The target is the putative HNH nuclease YajD.

Target sequence: MPIFIQRAQYLRGELMPIYKRCSRCGKRIQTGSRCPCQKERHREYDRYSRDNKSKKFYDSAEWQRIRENVLDMDQYIDVYMYMTEGVVIRADTVHHVIPLRDDWNKRNDPDNLMSLNHDTHSKIEQIYKTDKGKIQIELQKMLNEYRELVRQGAV

Starting binder sequence: DFAEEALKKLKKHAKKAFKKIDKSDEDDEDKLKNKYKALNKTLKKLKKYFKKNNASKKDYKKAQAILVNAPKKSLQ

Computed backbone of the complex, before any changes:
């Protein structure tokens, strides 16, 4: 690969390498830059660490107690299907409106936790892939309205 | 006046269906499934009645919530 000459080489009056080889993968990279392979390894490690942290959280006794409390609070009703379609479907999972990766501190906050059936949860997870901000706002409003109905004895 | 009569009739219908299911020989899990089915059939009738009579969305949601609340302890 040819050596590219840049302005920085001329300013010091000496010939400096524009590129160096990554000590791990051997690719030529711009001097001063981080190799793509290092960036990818850091992203993979961060993802792995988040997955482990999430797994430990979902397996914790604290989460199991909070999960049951939220399901009881929501009357074991799928909040989404009740509020959108007027059907009563048994809830069996608790959805984080703001995901764990986006705000860990809200992981046990009941205002961030919405009771759903697993089928509904799967559908909502697909919507998060394309319209995350919009769906989060809609779910939060829906949850607040549902819990007000429950508080008033209407559910 | 229409909404109150329809709701009263449908609440009674759902209650009767739940009592019949509770007296059946099925296990608790199947009884629960049948109760959800019965309630949702009643809710479908409510939706049809309110649509047919051009009820507001607010009145429909209120009636729906009342209908679900009546047998809710049996759904737990």
């Amino acid at each position: 690969m040819p050596i590219f000459i840049q302005r920085a080489q001329y300013l010091r009056g000496e010939l400096m390498p524009i590129y160096k080889r990554c000590s791990r993968c051997g690719k030529r990279i711009q001097t001063g830059s981080r190799c793509p392979c290092q960036k990818e390894r850091h992203r993979e490690y961060d993802r792995y660490s988040r997955d482990n942290k999430s797994k430990k959280f979902y397996d914790s006794a604290e989460w199991q107690r909070i999960r049951e409390n939220v399901l009881d609070m929501d009357q074991y009703i799928d909040v989404y299907m009740y509020m959108t379609e007027g059907v009563v479907i048994r809830a069996d999972t608790v959805h984080h409106v703001i995901p764990l990766r986006d705000d860990w501190n809200k992981r046990n906050d009941p205002d961030n936790l919405m009771s759903l059936n697993h089928d509904t949860h799967s559908k909502i997870e697909q919507i998060y892939k394309t319209d995350k901000g919009k769906i989060q706002i809609e779910l939060q409003k829906m949850l607040n309205e549902y819990r007000e109905l429950v508080r008033q004895g209407a559910v | 006046d229409f909404a109150e009569e329809a709701l009263k009739k449908l609440k009674k219908h759902a209650k009767k269906a739940f009592k019949k299911i509770d007296k059946s020989d099925e296990d608790d899990e199947d009884k629960l499934k049948n109760k959800y089915k019965a309630l949702n059939k009643t809710l479908k009738k409510l939706k049809k009645y309110f649509k047919k009579n051009n009820a507001s969305k607010k009145d429909y949601k209120k009636a729906q919530a009342i209908l679900v609340n009546a047998p809710k302890k049996s759904l737990q």

All structures here are computed, and each outcome is a prediction drawn from scoring the modelled interface, not a measurement.

What happens when the starting binder receives Y36W and K61E? Predicted affinity decreases. The binder's Y36, on helix 2, rests against target V88, I89 and R90, while its K61, on helix 3, only grazes target M83. The variant cannot be placed reliably on the target, so neither the larger ring nor the reversed charge can be singled out. The starting design remains the baseline, the best design so far, on which the next variant is built.

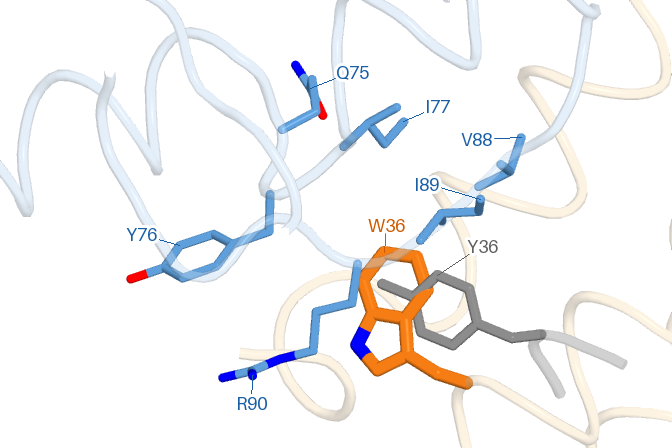
Y36W beside target Q75, Y76, I77, V88, I89 and R90, with the old side chain in gray, the new one in orange and target residues in blue. Here and below, any dashes link polar atoms that lie close in one sampled model; a bond that most other predictions lack is treated as absent in the text.

How does the binder fare with K61L and A65R, both on helix 3? The result is a predicted loss, again without a dependable model of the complex. In the baseline, the binder's small A65 lies against target A154, and its backbone hydrogen-bonds to target Y82. A long, charged arginine may fit poorly where the chains come so close. The pair is dropped.

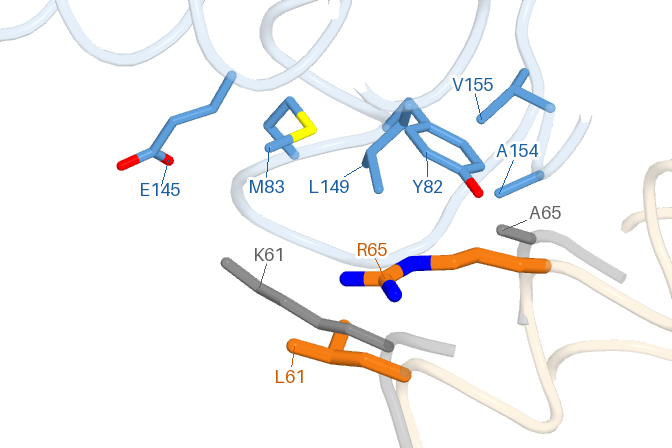
A65R and K61L with target Y82, M83, E145, L149, A154 and V155.

What does K61L do alone? The modelled interaction gets stronger. Leucine settles against target M83, which lysine only brushed, and a nonpolar side chain plausibly suits that methionine better. The binder's K47 and Q64 also gain hydrogen bonds to the backbone of target E85 and Y82, respectively, although its N69 loses one to target G153. This points to A65R as the liability in the previous pair. K61L enters the baseline.

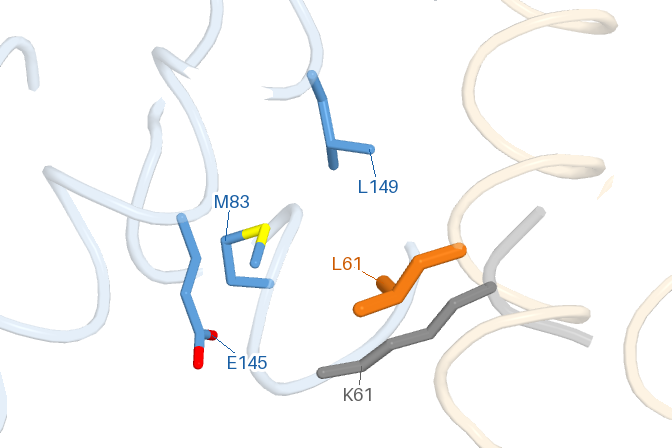
K61L with target M83, E145 and L149.

What comes of Y36E on helix 2? The variant is inferior by the score and is set aside. Where tyrosine lay across target V88, I89 and R90, glutamate hardly reaches them, and the binder's A65 and K72 lose their hold on target V155. An acid near an arginine might seem attractive, but no salt bridge appears. The broad surface of the ring seems to matter more here than a complementary charge.

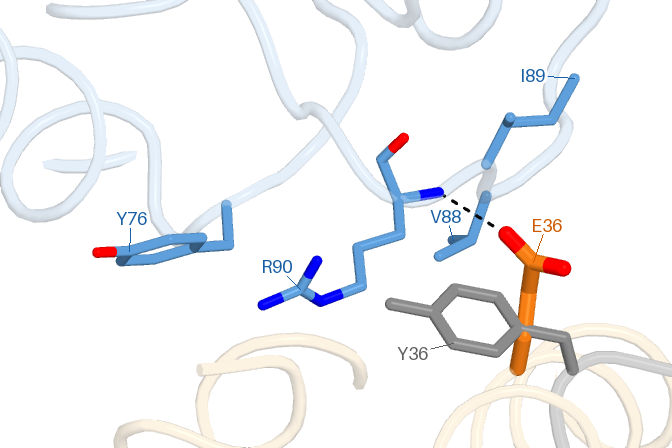
Y36E with target Y76, V88, I89 and R90.

How do D25G, in a loop, and K72R, on helix 3, affect the design? Together they bring a predicted gain, and both are carried forward. Binder position 25 has no lasting contact with the target before or after. R72 keeps lysine's hydrogen bond to target Q75 and its contact with Q75 and V155, but gives up the bond to the V155 backbone. The backbone of binder L75 also loses its bond to target R90. These contacts do not explain the gain, and neither edit can be credited alone.

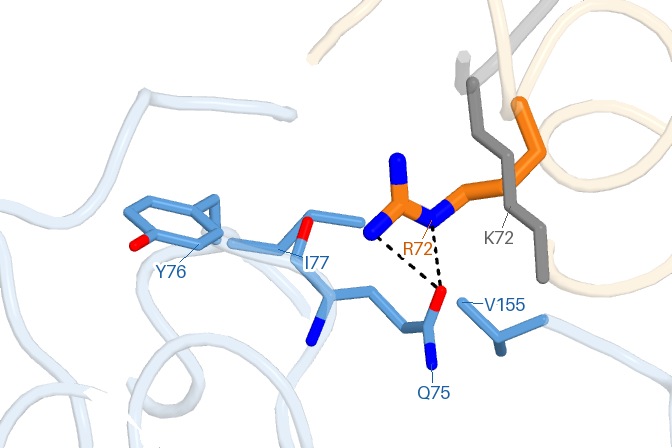
K72R with target Q75, Y76, I77 and V155.

What if helix 3 takes L61F and V68Q? Predicted affinity decreases sharply, and no trustworthy binding arrangement emerges. In the baseline, the binder's L61 meets target M83, and its V68 sits against target Y82 and V88. Glutamine may put a polar amide into a mostly nonpolar patch, or phenylalanine may crowd the methionine. Neither edit is kept.

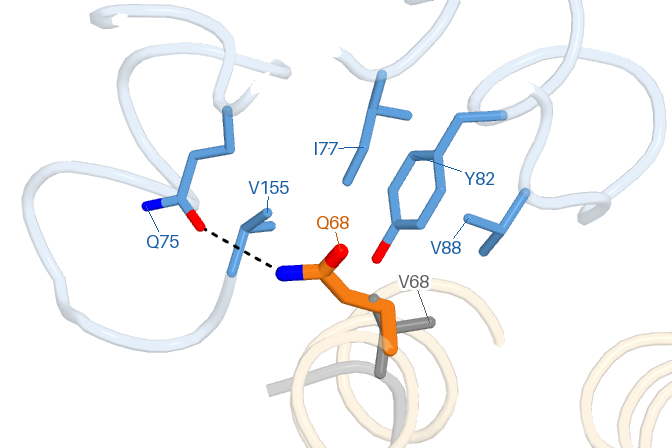
V68Q with target Q75, I77, Y82, V88 and V155.

What follows from reversing a helix 3 charge with R72E? The modelled interaction gets much weaker, so arginine stays. It leans on target Q75 and V155 and hydrogen-bonds to Q75, whereas glutamate finds no steady partner. Elsewhere, binder L39 loses target V88, while binder Y36 gains a bond to the target's Y76 backbone and binder L75 meets target I77. The shorter, negative side chain probably cannot replace arginine's reach and hydrogen-bond donors.

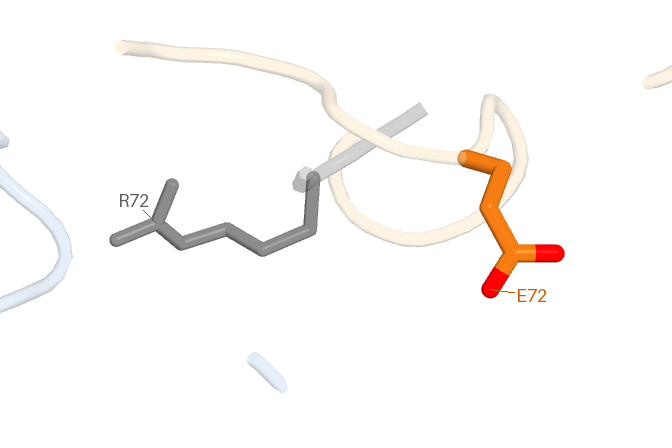
R72E with the old binder laid onto the new pose and no target residue near enough to draw.

How do N40L and Q64V, which exchange amides for nonpolar side chains, play out? They produce a large predicted loss and are discarded. The binder's N40, on helix 2, touches target V87 and V88 and hydrogen-bonds to the V88 backbone. Its Q64, on helix 3, touches target Y82 and G86 and bonds to the Y82 backbone. Neither new side chain can make such a bond, which may explain the loss, though the variant has no reliable pose in which to check.

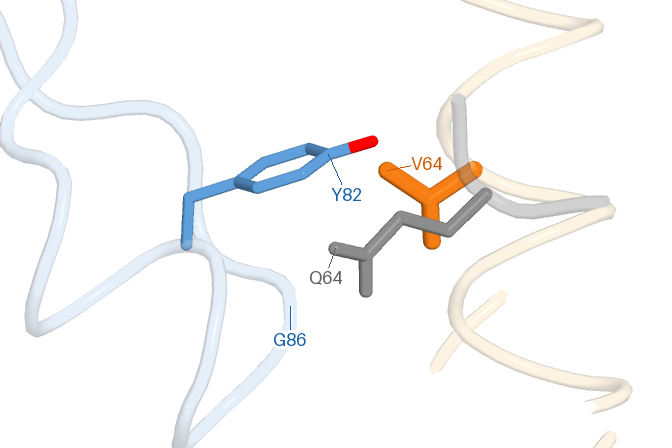
Q64V with target Y82 and G86.

What is the effect of A65M with V68A on helix 3? This variant is far inferior by the score. M65 keeps the backbone bond to target Y82 and trades alanine's contact with target A154 for Y82, Y146 and V150. A68 only skims target I77 and V88, where valine fitted against Y82 and V88. Binder N69 also loses target V155. Shrinking position 68 may leave a gap, and enlarging position 65 may disturb how the helix sits. The baseline is unchanged.

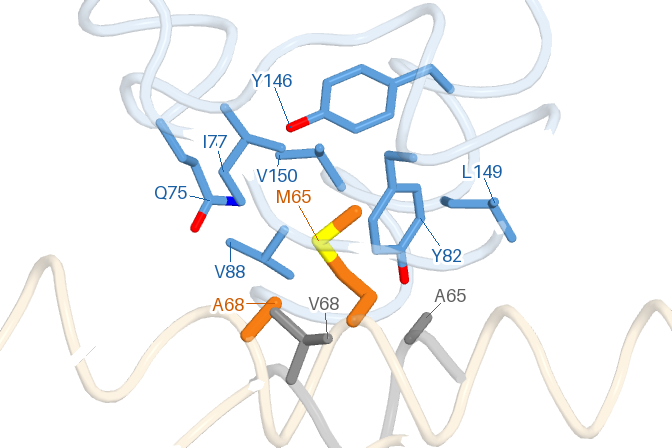
A65M and V68A with target Q75, I77, Y82, V88, Y146, L149 and V150.

What about L39Y on helix 2 with N69L on helix 3? The binder is predicted to bind far more weakly, and its placement becomes uncertain, so both edits are left behind. In the baseline, its L39 contacts target V88, and its N69 lies along target A154 and V155. Tyrosine could be too bulky beside V88, but the loss of the polar asparagine could also contribute.

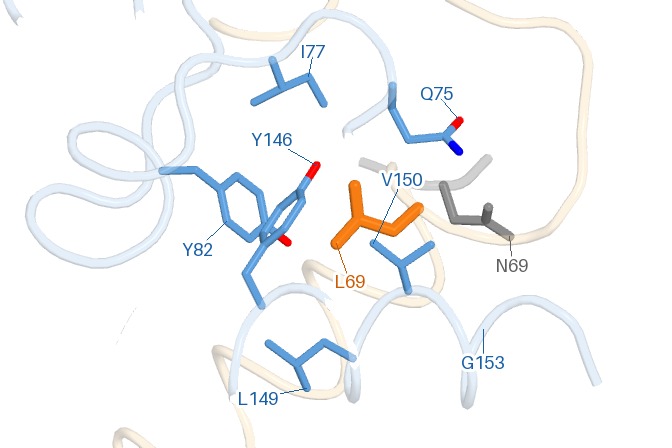
N69L with target Q75, I77, Y82, Y146, L149, V150 and G153.

Where do N40V and Q76V lead? Predicted affinity decreases greatly, with no well-defined complex, and the baseline stands. The binder's Q76, in its terminal loop, has no persistent target contact at this stage, whereas its N40 bonds to the backbone of target V88. Valine's side chain cannot supply that bond. Suspicion again falls on replacing N40, although neither variant changes it alone.

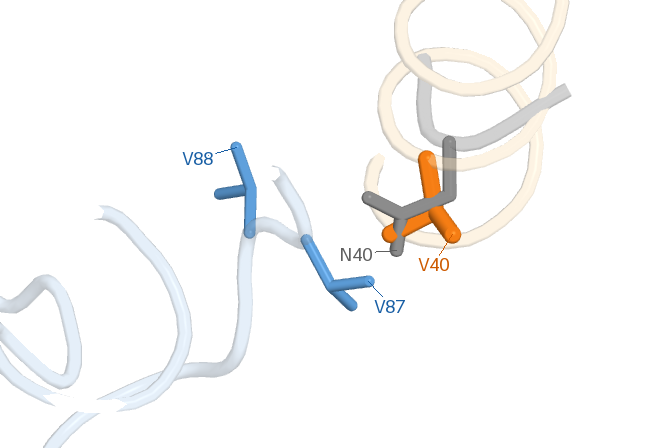
N40V with target V87 and V88, the variant laid onto the earlier design's pose.

How does the design respond to K62L and Q64G on helix 3? Predicted affinity increases greatly, and both edits join the baseline. K62 had no regular partner, but L62 rests against target L149 and Q152. G64 gives up glutamine's hydrogen bond to the target's Y82 backbone and scarcely contacts that residue.

The binder also shifts on the target. Its E29 forms a salt bridge with target R90, and its Y36 and Y60 hydrogen-bond to the backbone of target Y76 and G86, respectively. In exchange, binder A65, V68 and N69 leave target A154, V88 and V155. Leucine may add a nonpolar anchor while glycine makes room for the new seating, but their contributions cannot be separated.

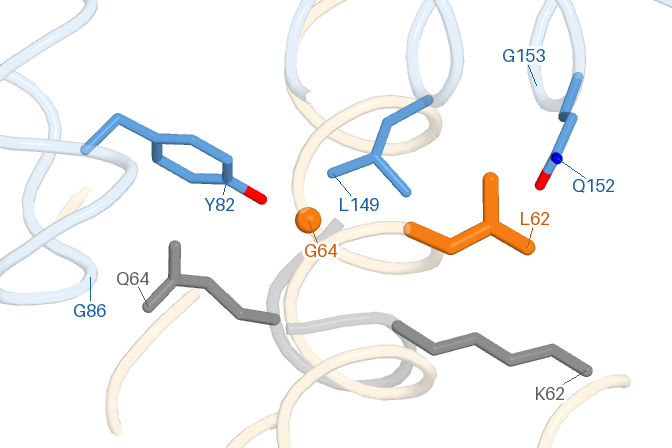
Q64G and K62L with target Y82, G86, L149, Q152 and G153.

What do Y36F on helix 2 and N69K on helix 3 bring? The modelled interaction gets weaker, and the pair is not retained. F36 still covers target V88, I89 and R90, but lacks the hydroxyl that bonded to the target's Y76 backbone. K69 preserves a backbone bond to target Q75 and adds contact with target A154, while binder K47 gains a bond to target E85. The missing hydroxyl looks the likelier cause.

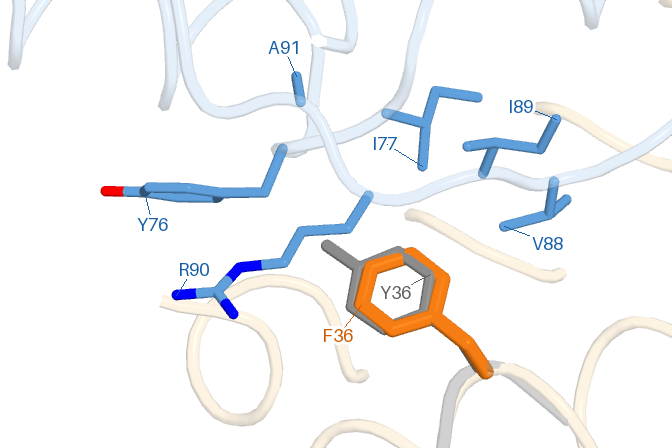
Y36F, from the variant that also carries N69K, with target Y76, I77, V88, I89, R90 and A91.

And what of Y36F by itself? It too gives a predicted loss. The ring keeps the same neighbours, but the bond to target Y76 disappears, and binder L39 comes away from target V88. With the edit isolated, the inference is firmer: tyrosine appears to serve through its hydroxyl as well as its ring. Y36 stays.

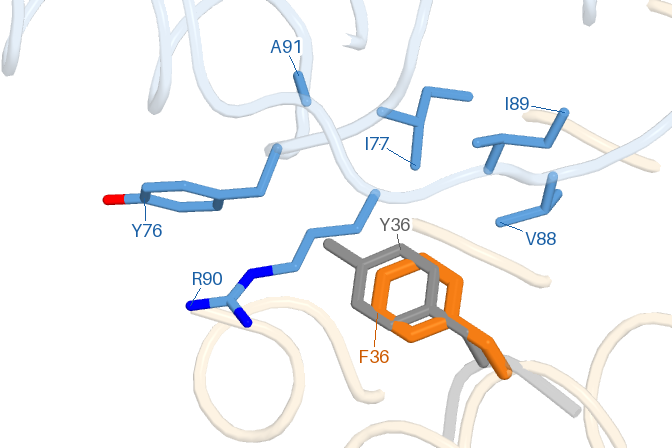
Y36F with target Y76, I77, V88, I89, R90 and A91.

How does K23A on helix 1 compare? Predicted affinity is essentially unchanged. Neither lysine nor alanine engages the target consistently, which fits a position outside the interface. The backbone of binder A65 loses a bond to target Q75 with no evident cost. The baseline keeps K23.

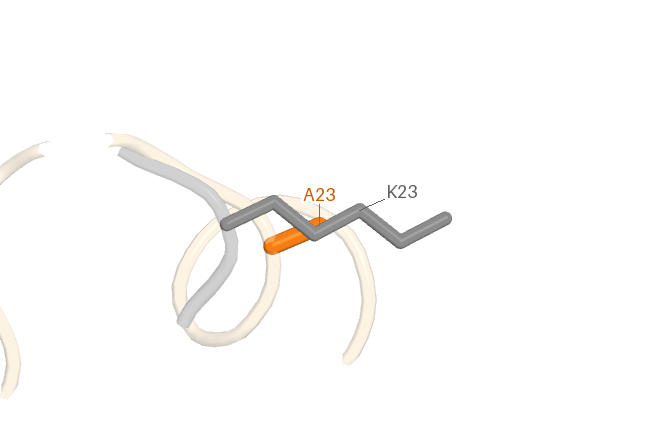
K23A, with no target residue near enough to draw.

What results from L39W on helix 2? The variant is predicted to bind much more weakly and is not adopted. Leucine fits against target V88, whereas the tryptophan variant yields no convincing pose. Together with the earlier variant containing L39Y, this suggests that the site has little room for a large aromatic ring.

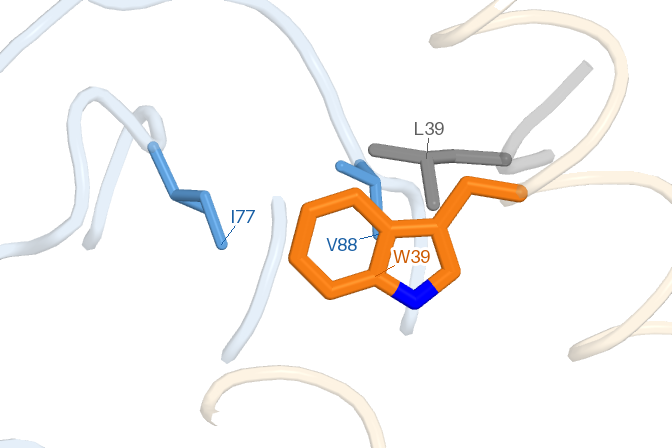
L39W with target I77 and V88.

The best design overall carries D25G, K61L, K62L, Q64G and K72R, and it is predicted to bind far more tightly than the starting binder, with a confidently modelled interface.

Final binder sequence: DFAEEALKKLKKHAKKAFKKIDKSGEDDEDKLKNKYKALNKTLKKLKKYFKKNNASKKDYLLAGAILVNAPRKSLQ

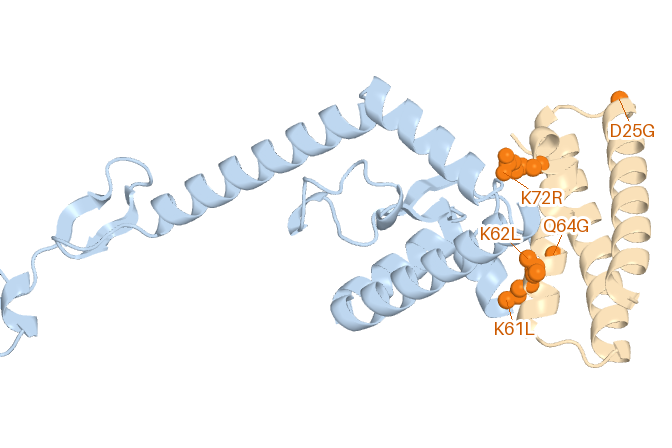
The whole final complex, with the target in pale blue, the binder in pale orange and the side chains that differ from the start as orange spheres.

Against YajD, the predictions favor a binder whose helix 2 covers the target stretch from V88 to R90. That means tyrosine at binder position 36, with its ring on this stretch and its hydroxyl on the target's Y76 backbone. Leucines at 39 and 43 meet target V88, and asparagine at 40 bonds to its backbone. The binder's L32 and E29 offer target R90 a nonpolar surface and an opposite charge.

On helix 3, the predictions favor leucine at 61 against target M83, and leucine at 62, facing target L149 and Q152, in combination with glycine at 64. The binder's Y60 bonds to target G86, while its compact A65 and V68, along with N69, lie close to target Q75. Arginine suits position 72, where it ends up touching target Q75 and forming a salt bridge with target D72.

The models disfavor an acid at binder position 36 or 72, removal of the Y36 hydroxyl, and tryptophan at 39. Less certainly, because the evidence comes from paired edits, they also argue against nonpolar replacements for N40, long side chains at 65, and a smaller or polar residue at 68.